# Side-chain swaps in an antibody Fv against a DUF5679 protein

The target was a DUF5679 domain-containing protein from Anaerolineae.

Target sequence: MTCFKCKRRFELDPIFVGFELHKLKKKNPSHYQAVCPACRAITKMSVKEMQAELDESAAEIEKMVADYEEEKAKAKAEKKAARKAKTEAKEEETVAEE

Starting Fv, with heavy (HC) and light (LC) chains each numbered sequentially: VH: EVQLQQSGAELVKPGASVKLSCTASGFFSTQISVHWVKQRPEQGLEWIGRIYPKYGYTKYDPKFQGKATITADTSSNTAYLQLSSLTSEDTAVYYCARGYRALYWGQGTTLTVSS VL: DIVLTQSQKFMSTSVGDRVSVTCKASQNVKSKFAWYQQKPGQSPKALIYSASIRNSGVPDRFTGSGSGTDFTLTISNVQSEDLAEYFCQQYYVSPRTFGGGTKLEIK

A model of the two together, with the target as the first chain:
């Protein structure tokens, strides 16, 4: 695609785009905000215009999404385990002060 | 406009580890994937894996799970390939390539593992 | 893993000829398919991506065709500088895989 500001051409990676669209809070956005690697200006790209390439890349996107969700769930479980360990350590500390 | 400069040739002993680097010059985006490819004369080209530097997310060919570790340092525009527990089978030229379509390639790094 | 088979490991030709390098995928890879040229002592150079789109700077005598499982790189009016090894690649699913290569010799 071409940056609207600096006119440089840059590649849109359909796997990265599909993953970024998954991370958005707003479901089914109509446009992707492509950041120019040279000048950082945002050029909007229609999701409908990308849909065929997104569909062809669906398997890779789904795998990347699955990896992200797995890492997110692992991080949540680690935070939960750390809170539980702190609580148990505090309870043991209280008992030992008897 | 983008050039990929790889680190120099390495001669190492079996059992050691090595870390190869690939530095992008010019305009570099952390959103652009970096891939690593191994080449041996009789084995051809083998895709090792890739990283999206923005998130640190990697994907490996199962053959290289446990052998290869791909990392990136976004502040220096550098991707790394670490190879562990080296054997003679790791003797090869290693290339980095940039982008979904891998249109830009580094010059390659020759790794020789010899007793 | 998707296996790419280049059935001819070596091909000989003469300047001015037309040659075709074939590659067969074990599964449908749509058009997520590329051809690379590697000259002796050099890095691979991307010739074709998306099965049929020439990379910037690639002469129009290089033509990619096919989709799905059967792909062809055609070199028309072969030049002496086309002496190289040619690799096919799929990037439809990970791991990305390459064909075994076809070495083109110029007589």
């Amino acid at each position: 695609m071409t940056c609207f500001k600096c006119k440089r051409r840059f590649e849109l990676d359909p796997i990265f785009v599909g993953f970024e669209l998954h991370k958005l809070k707003k479901k089914n956005p109509s446009h992707y905000q492509a950041v120019c690697p040279a000048c950082r200006a945002i050029t909007k790209m229609s999701v409908k215009e990308m849909q065929a390439e997104l569909d062809e890349s669906a398997a890779e996107i789904e795998k990347m999404v699955a990896d992200y969700e797995e890492e997110k769930a692992k991080a949540k479980a680690e935070k939960k385990a750390a809170r539980k360990a702190k609580t148990e350590a505090k309870e043991e500390e209280t008992v030992a002060e008897e | 406009e983008v050039q990929l400069q790889q680190s120099g040739a390495e001669l190492v002993k079996p059992g050691a580890s090595v870390k190869l680097s690939c530095t992008a010059s010019g305009f570099f985006s952390t959103q652009i994937s970096v891939h690593w490819v191994k080449q041996r004369p009789e084995q051809g080209l083998e895709w090792i894996g890739r990283i999206y530097p923005k998130y640190g997310y990697t994907k490996y060919d199962p053959k290289f799970q446990g052998k290869a570790t791909i990392t990136a340092d976004t502040s220096s525009n550098t991707a790394y390939l670490q190879l562990s527990s080296l054997t003679s089978e790791d003797t090869a030229v290693y290339y980095c390539a940039r982008g979904y379509r891998a249109l830009y390639w580094g010059q390659g790094t020759t790794l020789t593992v010899s007793s | 893993d998707i296996v790419l088979t280049q059935s001819q490991k070596f091909m000989s030709t003469s300047v001015g000829d037309r040659v075709s390098v074939t590659c067969k995928a074990s599964q449908n890879v749509k058009s997520k398919f590329a051809w690379y040229q590697q000259k002796p002592g050099q890095s691979p150079k991307a010739l074709i991506y998306s099965a049929s789109i020439r990379n910037s700077g690639v002469p129009d005598r290089f033509t990619g065709s096919g989709s799905g499982t059967d792909f062809t790189l055609t070199i028309s009016n072969v030049q002496s500088e086309d002496l190289a090894e040619y690799f096919c690649q799929q990037y439809y699913v990970s791991p990305r895989t390459f064909g075994g290569g076809t070495k083109l010799e110029i007589k």

All structures and outcomes described here were computed, and none was measured.

## Trial 1: HC F27E, S29P and G99Q

With HC F27E, S29P and G99Q, computed binding went down. In CDR-H1, Phe27 had rested against target Arg8 and Ala38. Glu27 kept only Ala38, adding a hydrogen bond to its backbone, and Pro29 gave up serine's contact with target Pro37. Gln99 in CDR-H3 hardly reached the target, while neighboring HC Tyr100 lost its backbone hydrogen bond to target Glu11. New salt bridges elsewhere apparently did not compensate.

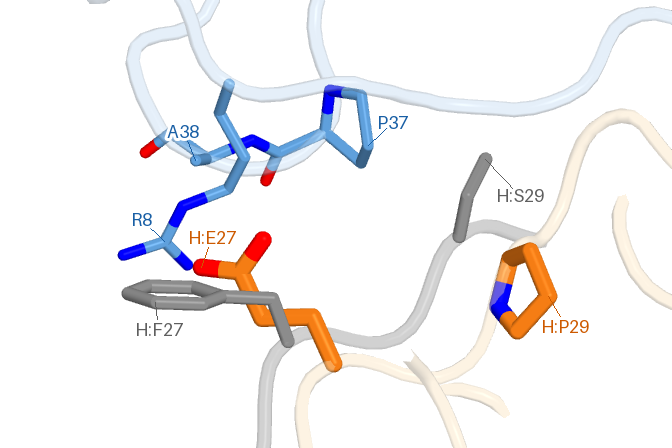
HC F27E and S29P near target Arg8, Pro37 and Ala38, with old side chains gray, new ones orange and target residues blue. Each close-up shows one of several predicted models, with close polar atoms joined by dashes; the discussion ignores those that don't recur across predictions.

## Trial 2: HC Y52R and LC S94T

HC Y52R and LC S94T brought a large predicted loss. Tyr52 in CDR-H2 had hydrogen-bonded to target Asp13 and packed against Phe16 and Met64, while Ser94 in CDR-L3 had hydrogen-bonded to target Glu60. The variant could not be placed reliably on the target, so its contacts were unknown.

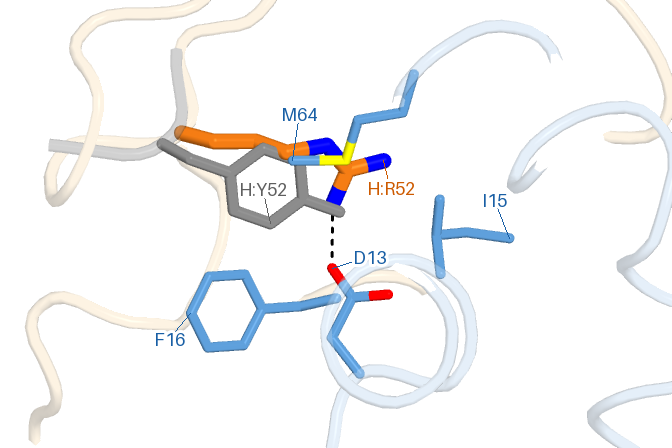
HC Y52R with target Asp13, Ile15, Phe16 and Met64.

## Trial 3: HC Q31E and LC V93S

HC Q31E and LC V93S were predicted to boost binding. Glu31 in CDR-H1 lay against target Phe16 as glutamine had, and Ser93 in CDR-L3 stayed at the margin. Elsewhere, HC Tyr55 gained a hydrogen bond to target Lys23, LC Lys30 reached target Glu56, and HC Lys59 no longer crowded the like-charged target Lys63. The benefit may therefore have been indirect. Both swaps entered the working design.

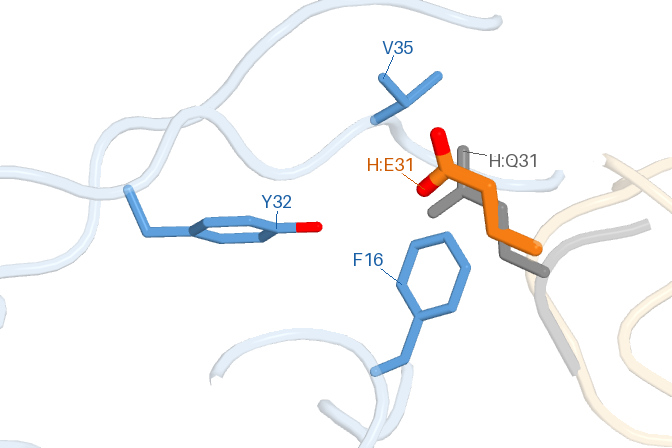
HC Q31E with target Phe16, Tyr32 and Val35.

## Trial 4: HC Y52F, K54G and R101Y

Predicted affinity fell with HC Y52F, K54G and R101Y. Phe52 preserved the ring packing but lacked the hydroxyl that had bonded to target Asp13. Gly54 removed a marginal CDR-H2 contact. In CDR-H3, Tyr101 traded arginine's salt bridges with target Glu11 and Glu53 for packing on the former and a hydrogen bond to the latter. The cost of each swap could not be separated.

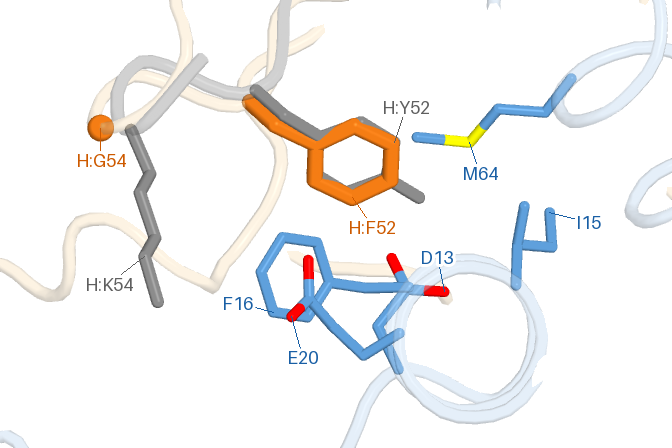
HC Y52F and K54G with target Asp13, Ile15, Phe16, Glu20 and Met64.

## Trial 5: HC Y52L

The calculation disfavored HC Y52L. Leucine still touched target Met64 but lost Phe16 and Asp13, and a new hydrogen bond from HC Ser33 to Asp13 did not rescue it. This lone swap suggested that the site needed tyrosine's reach, with a ring for the nonpolar surface and a hydroxyl for the carboxylate.

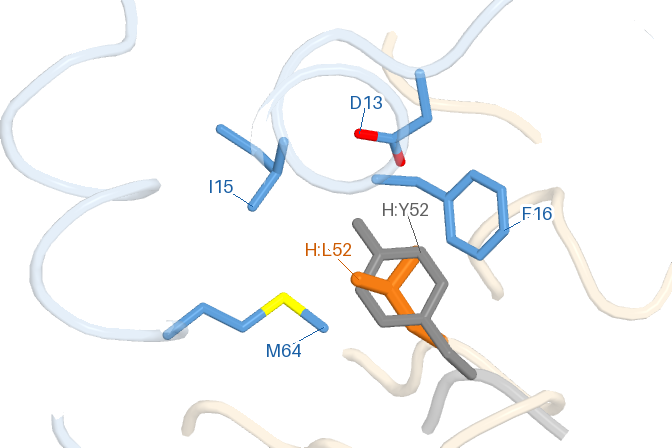
HC Y52L with target Asp13, Ile15, Phe16 and Met64.

## Trial 6: HC S29D, E31D and Y100F

Combining HC S29D, E31D and Y100F lowered computed binding. Asp29 and Asp31 kept their contacts with target Pro37 and Phe16, respectively. Phe100 still covered target Asp13, Pro14 and Ile15, but its backbone no longer bonded to Glu11. LC Ser94 also lost its backbone bond to target Glu60. Since side-chain packing survived, a small shift in the fit may have been responsible.

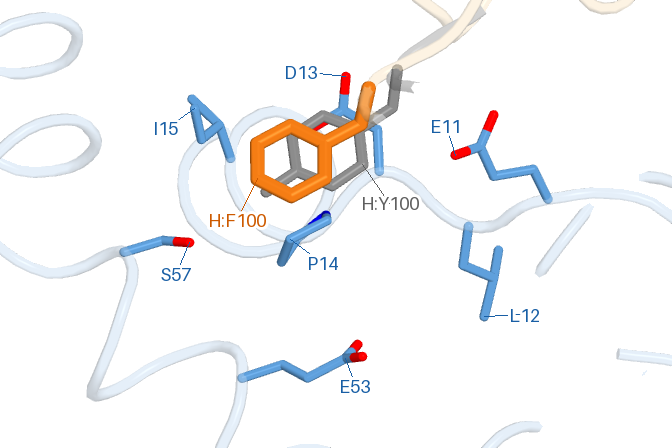
HC Y100F with target Glu11 through Ile15, Glu53 and Ser57.

## Trial 7: HC I32F, HC Y52E and LC S93R

Predicted affinity dropped sharply with HC I32F, HC Y52E and LC S93R. Phe32 in CDR-H1 met target Pro37 as isoleucine had, and Arg93 only grazed target Glu56. Glu52 surrendered tyrosine's packing and hydrogen bond and put a negative charge beside target Asp13, making it the likeliest cause.

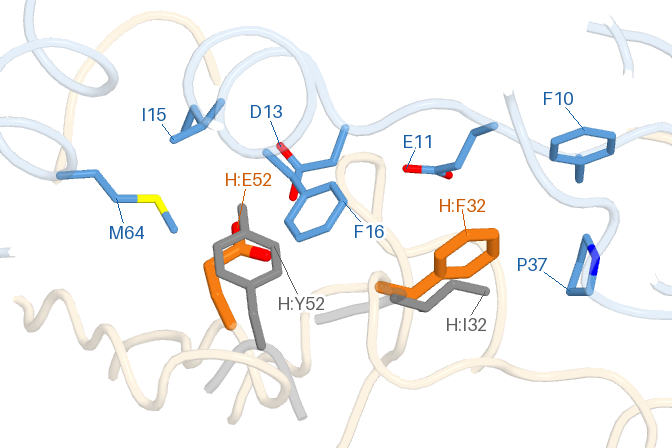
HC Y52E and I32F with target Phe10, Glu11, Asp13, Ile15, Phe16, Pro37 and Met64.

## Trial 8: HC F27Y and LC K30Y

HC F27Y and LC K30Y left computed binding about level. Tyr27 matched phenylalanine's packing on target Pro37 and Ala38. Tyr30 in CDR-L1 lost lysine's contact with target Glu56, while HC Glu31 gained a salt bridge to target Arg40. These changes may have been minor or may have canceled, and neither swap was kept.

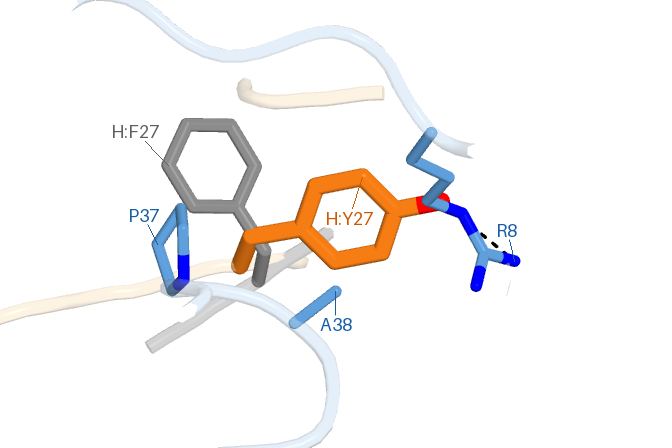
HC F27Y with target Arg8, Pro37 and Ala38.

## Trial 9: HC Y57I

HC Y57I produced a predicted gain. Like tyrosine, isoleucine at this CDR-H2 position packed against target Phe19, Met64 and Tyr68, a largely nonpolar helical patch. HC Tyr55 gained packing on target Lys23, although HC Glu31 came near the like-charged target Glu20. A compact aliphatic side chain may have let the loop settle more snugly. Ile57 joined the working design.

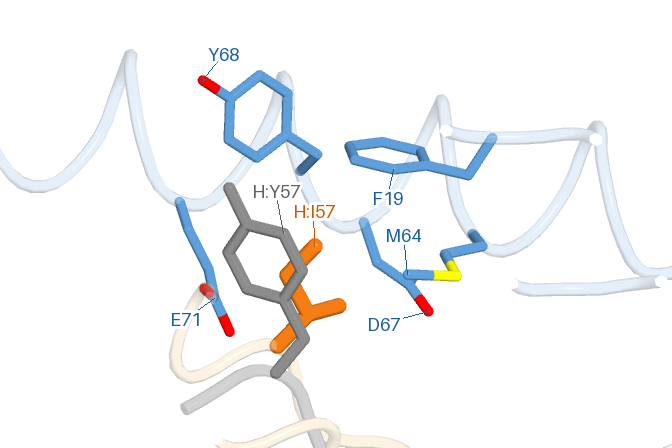
HC Y57I with target Phe19, Met64, Asp67, Tyr68 and Glu71.

## Trial 10: HC Y100F and LC S93H

HC Y100F and LC S93H were predicted to diminish binding. Phe100 retained tyrosine's contacts this time, including the backbone bond to target Glu11, and His93 made no lasting contact. The losses lay elsewhere, including the salt bridge from HC Lys59 to target Asp67 and the backbone bond from LC Ser94 to target Glu60. Which swap caused them was unclear.

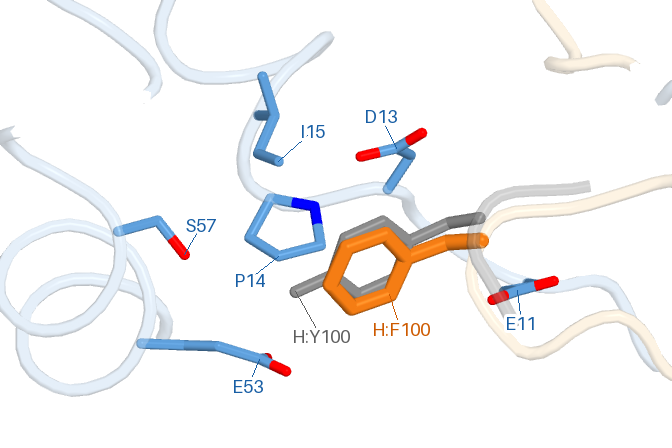
HC Y100F with target Glu11, Asp13, Pro14, Ile15, Glu53 and Ser57.

## Trial 11: HC I57L and LC K30R

Predicted affinity held roughly steady with HC I57L and LC K30R. Leu57 covered the same target Phe19, Met64 and Tyr68, and Arg30 lay against target Glu56 as lysine had. Both swaps conserved side-chain character, which probably explained the tie. The working design stayed as it was.

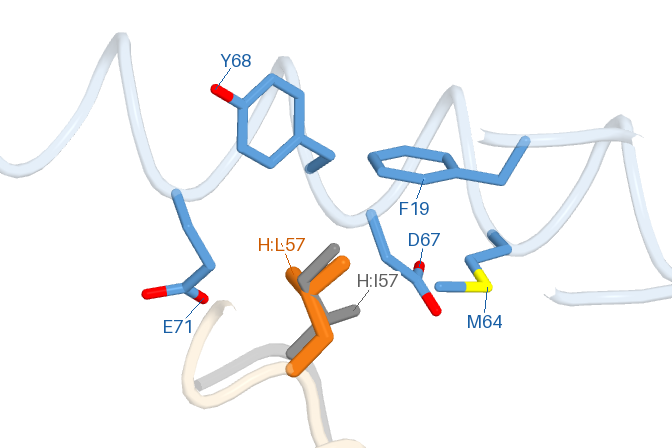
HC I57L with target Phe19, Met64, Asp67, Tyr68 and Glu71.

## Trial 12: LC K32E and S94H

With LC K32E and S94H, computed binding went down steeply. Lys32 in CDR-L1 had formed salt bridges with target Glu53 and Glu56, whereas Glu32 faced Glu56 with a like charge. His94 still hydrogen-bonded to target Glu60, though no longer through its backbone. Charge reversal against this acidic helix was the more plausible cause.

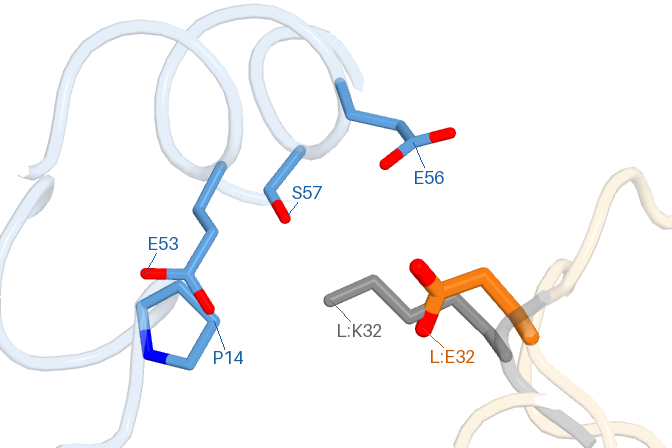
LC K32E with target Pro14, Glu53, Glu56 and Ser57.

## Trial 13: HC F27V, T30P and R101Y

The calculation favored HC F27V, T30P and R101Y. Val27 left target Arg8 and Pro37, kept Ala38 and reached Arg40, which Pro30 also brushed. Between them, HC Phe28 gained a backbone hydrogen bond to Arg40, and HC Ser29 bonded to the Pro37 backbone. A smaller residue and a stiffening proline may have reseated CDR-H1.

Tyr101 kept packing on target Glu11 but gave up arginine's salt bridge and backbone bond, and HC Tyr100 lost its backbone bond too. R101Y had also been part of the predicted loss in trial 4, so its own effect remained uncertain. All three swaps passed into the working design.

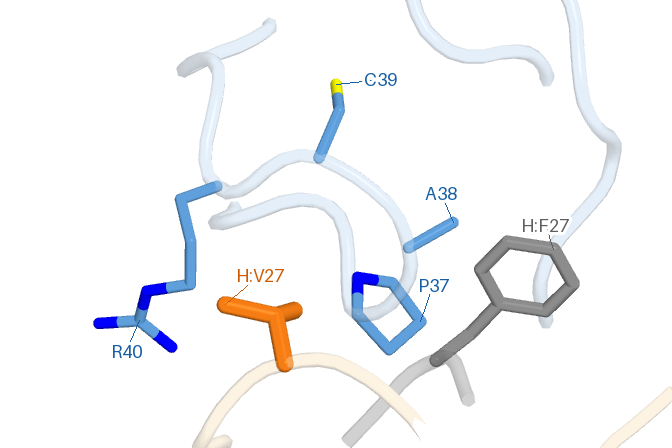
HC F27V with target Pro37, Ala38, Cys39 and Arg40, the old binder laid onto the new pose.

## Trial 14: HC S33D

HC S33D made little difference to computed binding. Ser33 in CDR-H1 had scarcely touched target Asp13, and aspartate brought a like charge close to it. The contacts did not explain why this was tolerated. Serine was retained.

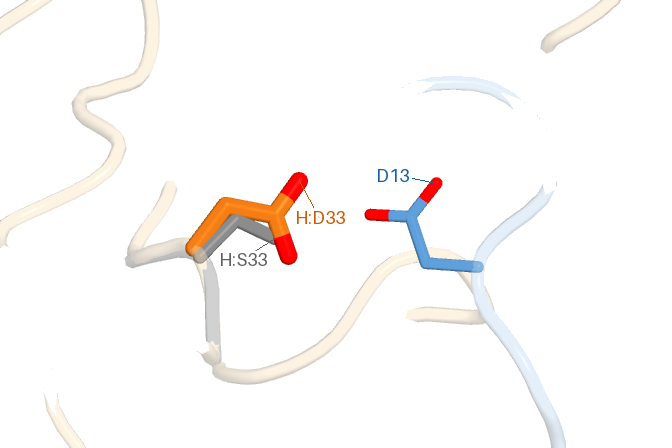
HC S33D beside target Asp13.

## Trial 15: HC I57V and Y100K

A predicted loss followed HC I57V and Y100K. The shorter Val57 kept target Met64 and Tyr68 but missed Phe19. Lys100 kept target Asp13 and Pro14 but lost Ile15, and formed no salt bridge with the aspartate. Both swaps thinned nonpolar packing, so either could have contributed.

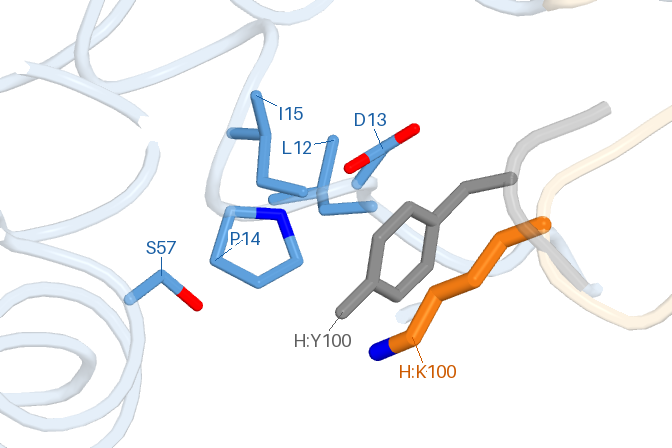
HC Y100K with target Leu12 through Ile15 and Ser57.

## Trial 16: HC Y52R, I57Y and Y100W

HC Y52R, I57Y and Y100W were strongly disfavored by the calculation. No dependable model of the complex emerged to show what became of the packing around target Ile15, Phe16 and Met64. Arg52 was shared with the similar result in trial 2, which cast suspicion on it. However, Tyr57 reversed an earlier predicted gain, and the bulkier Trp100 was never tried alone.

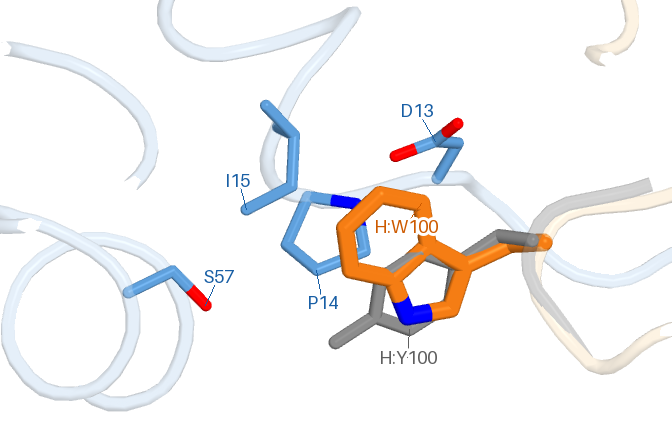
HC Y100W with target Asp13, Pro14, Ile15 and Ser57, the variant laid onto the earlier design's pose.

## Trial 17: HC Y55L

HC Y55L was predicted to diminish binding greatly. Tyr55 in CDR-H2 had spanned target Phe16, Phe19, Glu20 and Lys23, hydrogen-bonding to Glu20. Leucine reached only the phenylalanines, and CDR-H1 lost its hydrogen bonds to target Pro37 and Arg40. By bridging the nonpolar and charged parts of this helix, tyrosine may also have steadied the neighboring loop.

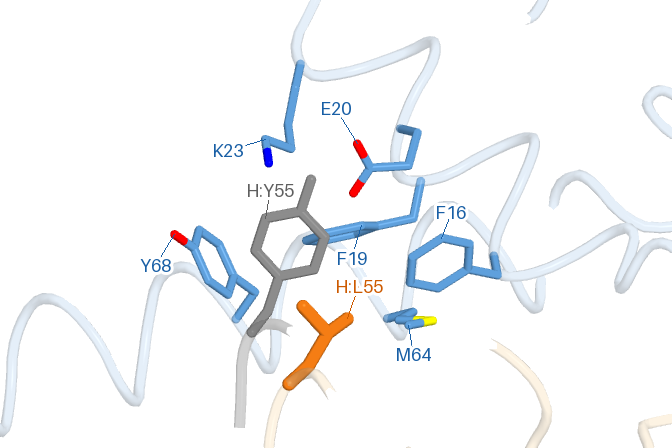
HC Y55L with target Phe16, Phe19, Glu20, Lys23, Met64 and Tyr68.

## Trial 18: LC S94L

After LC S94L, predicted affinity was essentially unchanged. Leucine replaced serine's hydrogen bonds to target Glu60 with packing, and HC Arg50 formed a salt bridge to that glutamate, perhaps compensating. This tolerance pointed further toward K32E as the problem in trial 12. The swap was not adopted.

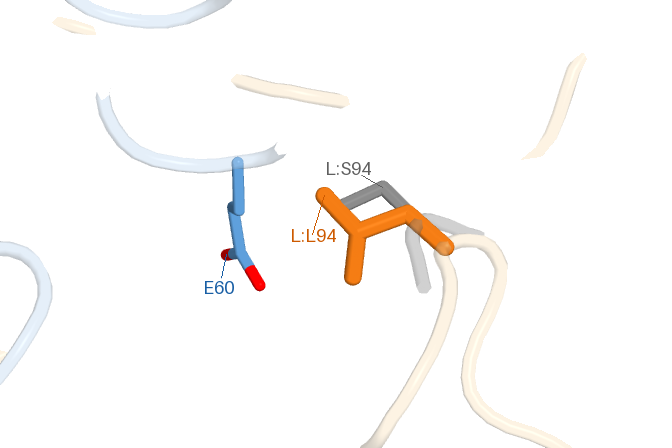
LC S94L beside target Glu60.

## The resulting design

The best design overall came from trial 13 and carried HC F27V, T30P, Q31E, Y57I and R101Y with LC V93S. Its interface was modelled with confidence, and its computed binding was far above that of the starting Fv.

Final sequence: VH: EVQLQQSGAELVKPGASVKLSCTASGVFSPEISVHWVKQRPEQGLEWIGRIYPKYGITKYDPKFQGKATITADTSSNTAYLQLSSLTSEDTAVYYCARGYYALYWGQGTTLTVSS VL: DIVLTQSQKFMSTSVGDRVSVTCKASQNVKSKFAWYQQKPGQSPKALIYSASIRNSGVPDRFTGSGSGTDFTLTISNVQSEDLAEYFCQQYYSSPRTFGGGTKLEIK

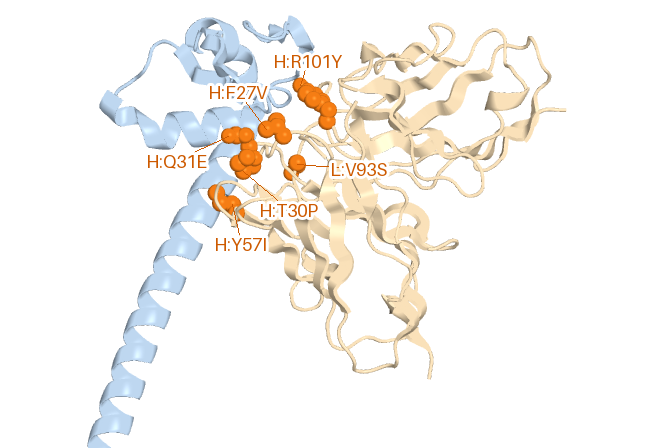
The whole final complex, with the target pale blue, the binder pale orange and side chains that differ from the start as orange spheres.

## What the predictions favored against this target

CDR-H2 appeared to carry the core of the interface. The predictions favored tyrosine at HC 52, against target Asp13, Phe16 and Met64, and at HC 55, along target Phe16, Phe19, Glu20 and Lys23. Both combined ring packing with a hydrogen bond, and leucine fell short at each. HC 57 suited an aliphatic side chain long enough to reach target Phe19, with isoleucine favored and leucine apparently comparable.

Around that core, the predictions supported tyrosine at HC 100 over target Pro14 and Ile15, and a positive charge at LC 32 facing target Glu53 and Glu56, although neither position was varied alone. Val27 and Pro30, introduced with Tyr101, accompanied HC backbone and side-chain hydrogen bonds to the target's Pro37 to Arg40 segment, where HC Glu31 also paired with Arg40. HC 33, LC 30 and LC 94 appeared more forgiving.

The calculations argued most strongly against shortening HC Tyr55, placing either charge at HC 52, or turning LC 32 acidic. Added polar contacts alone were a poor guide, since several variants gained salt bridges while losing packing, and their predicted affinity fell.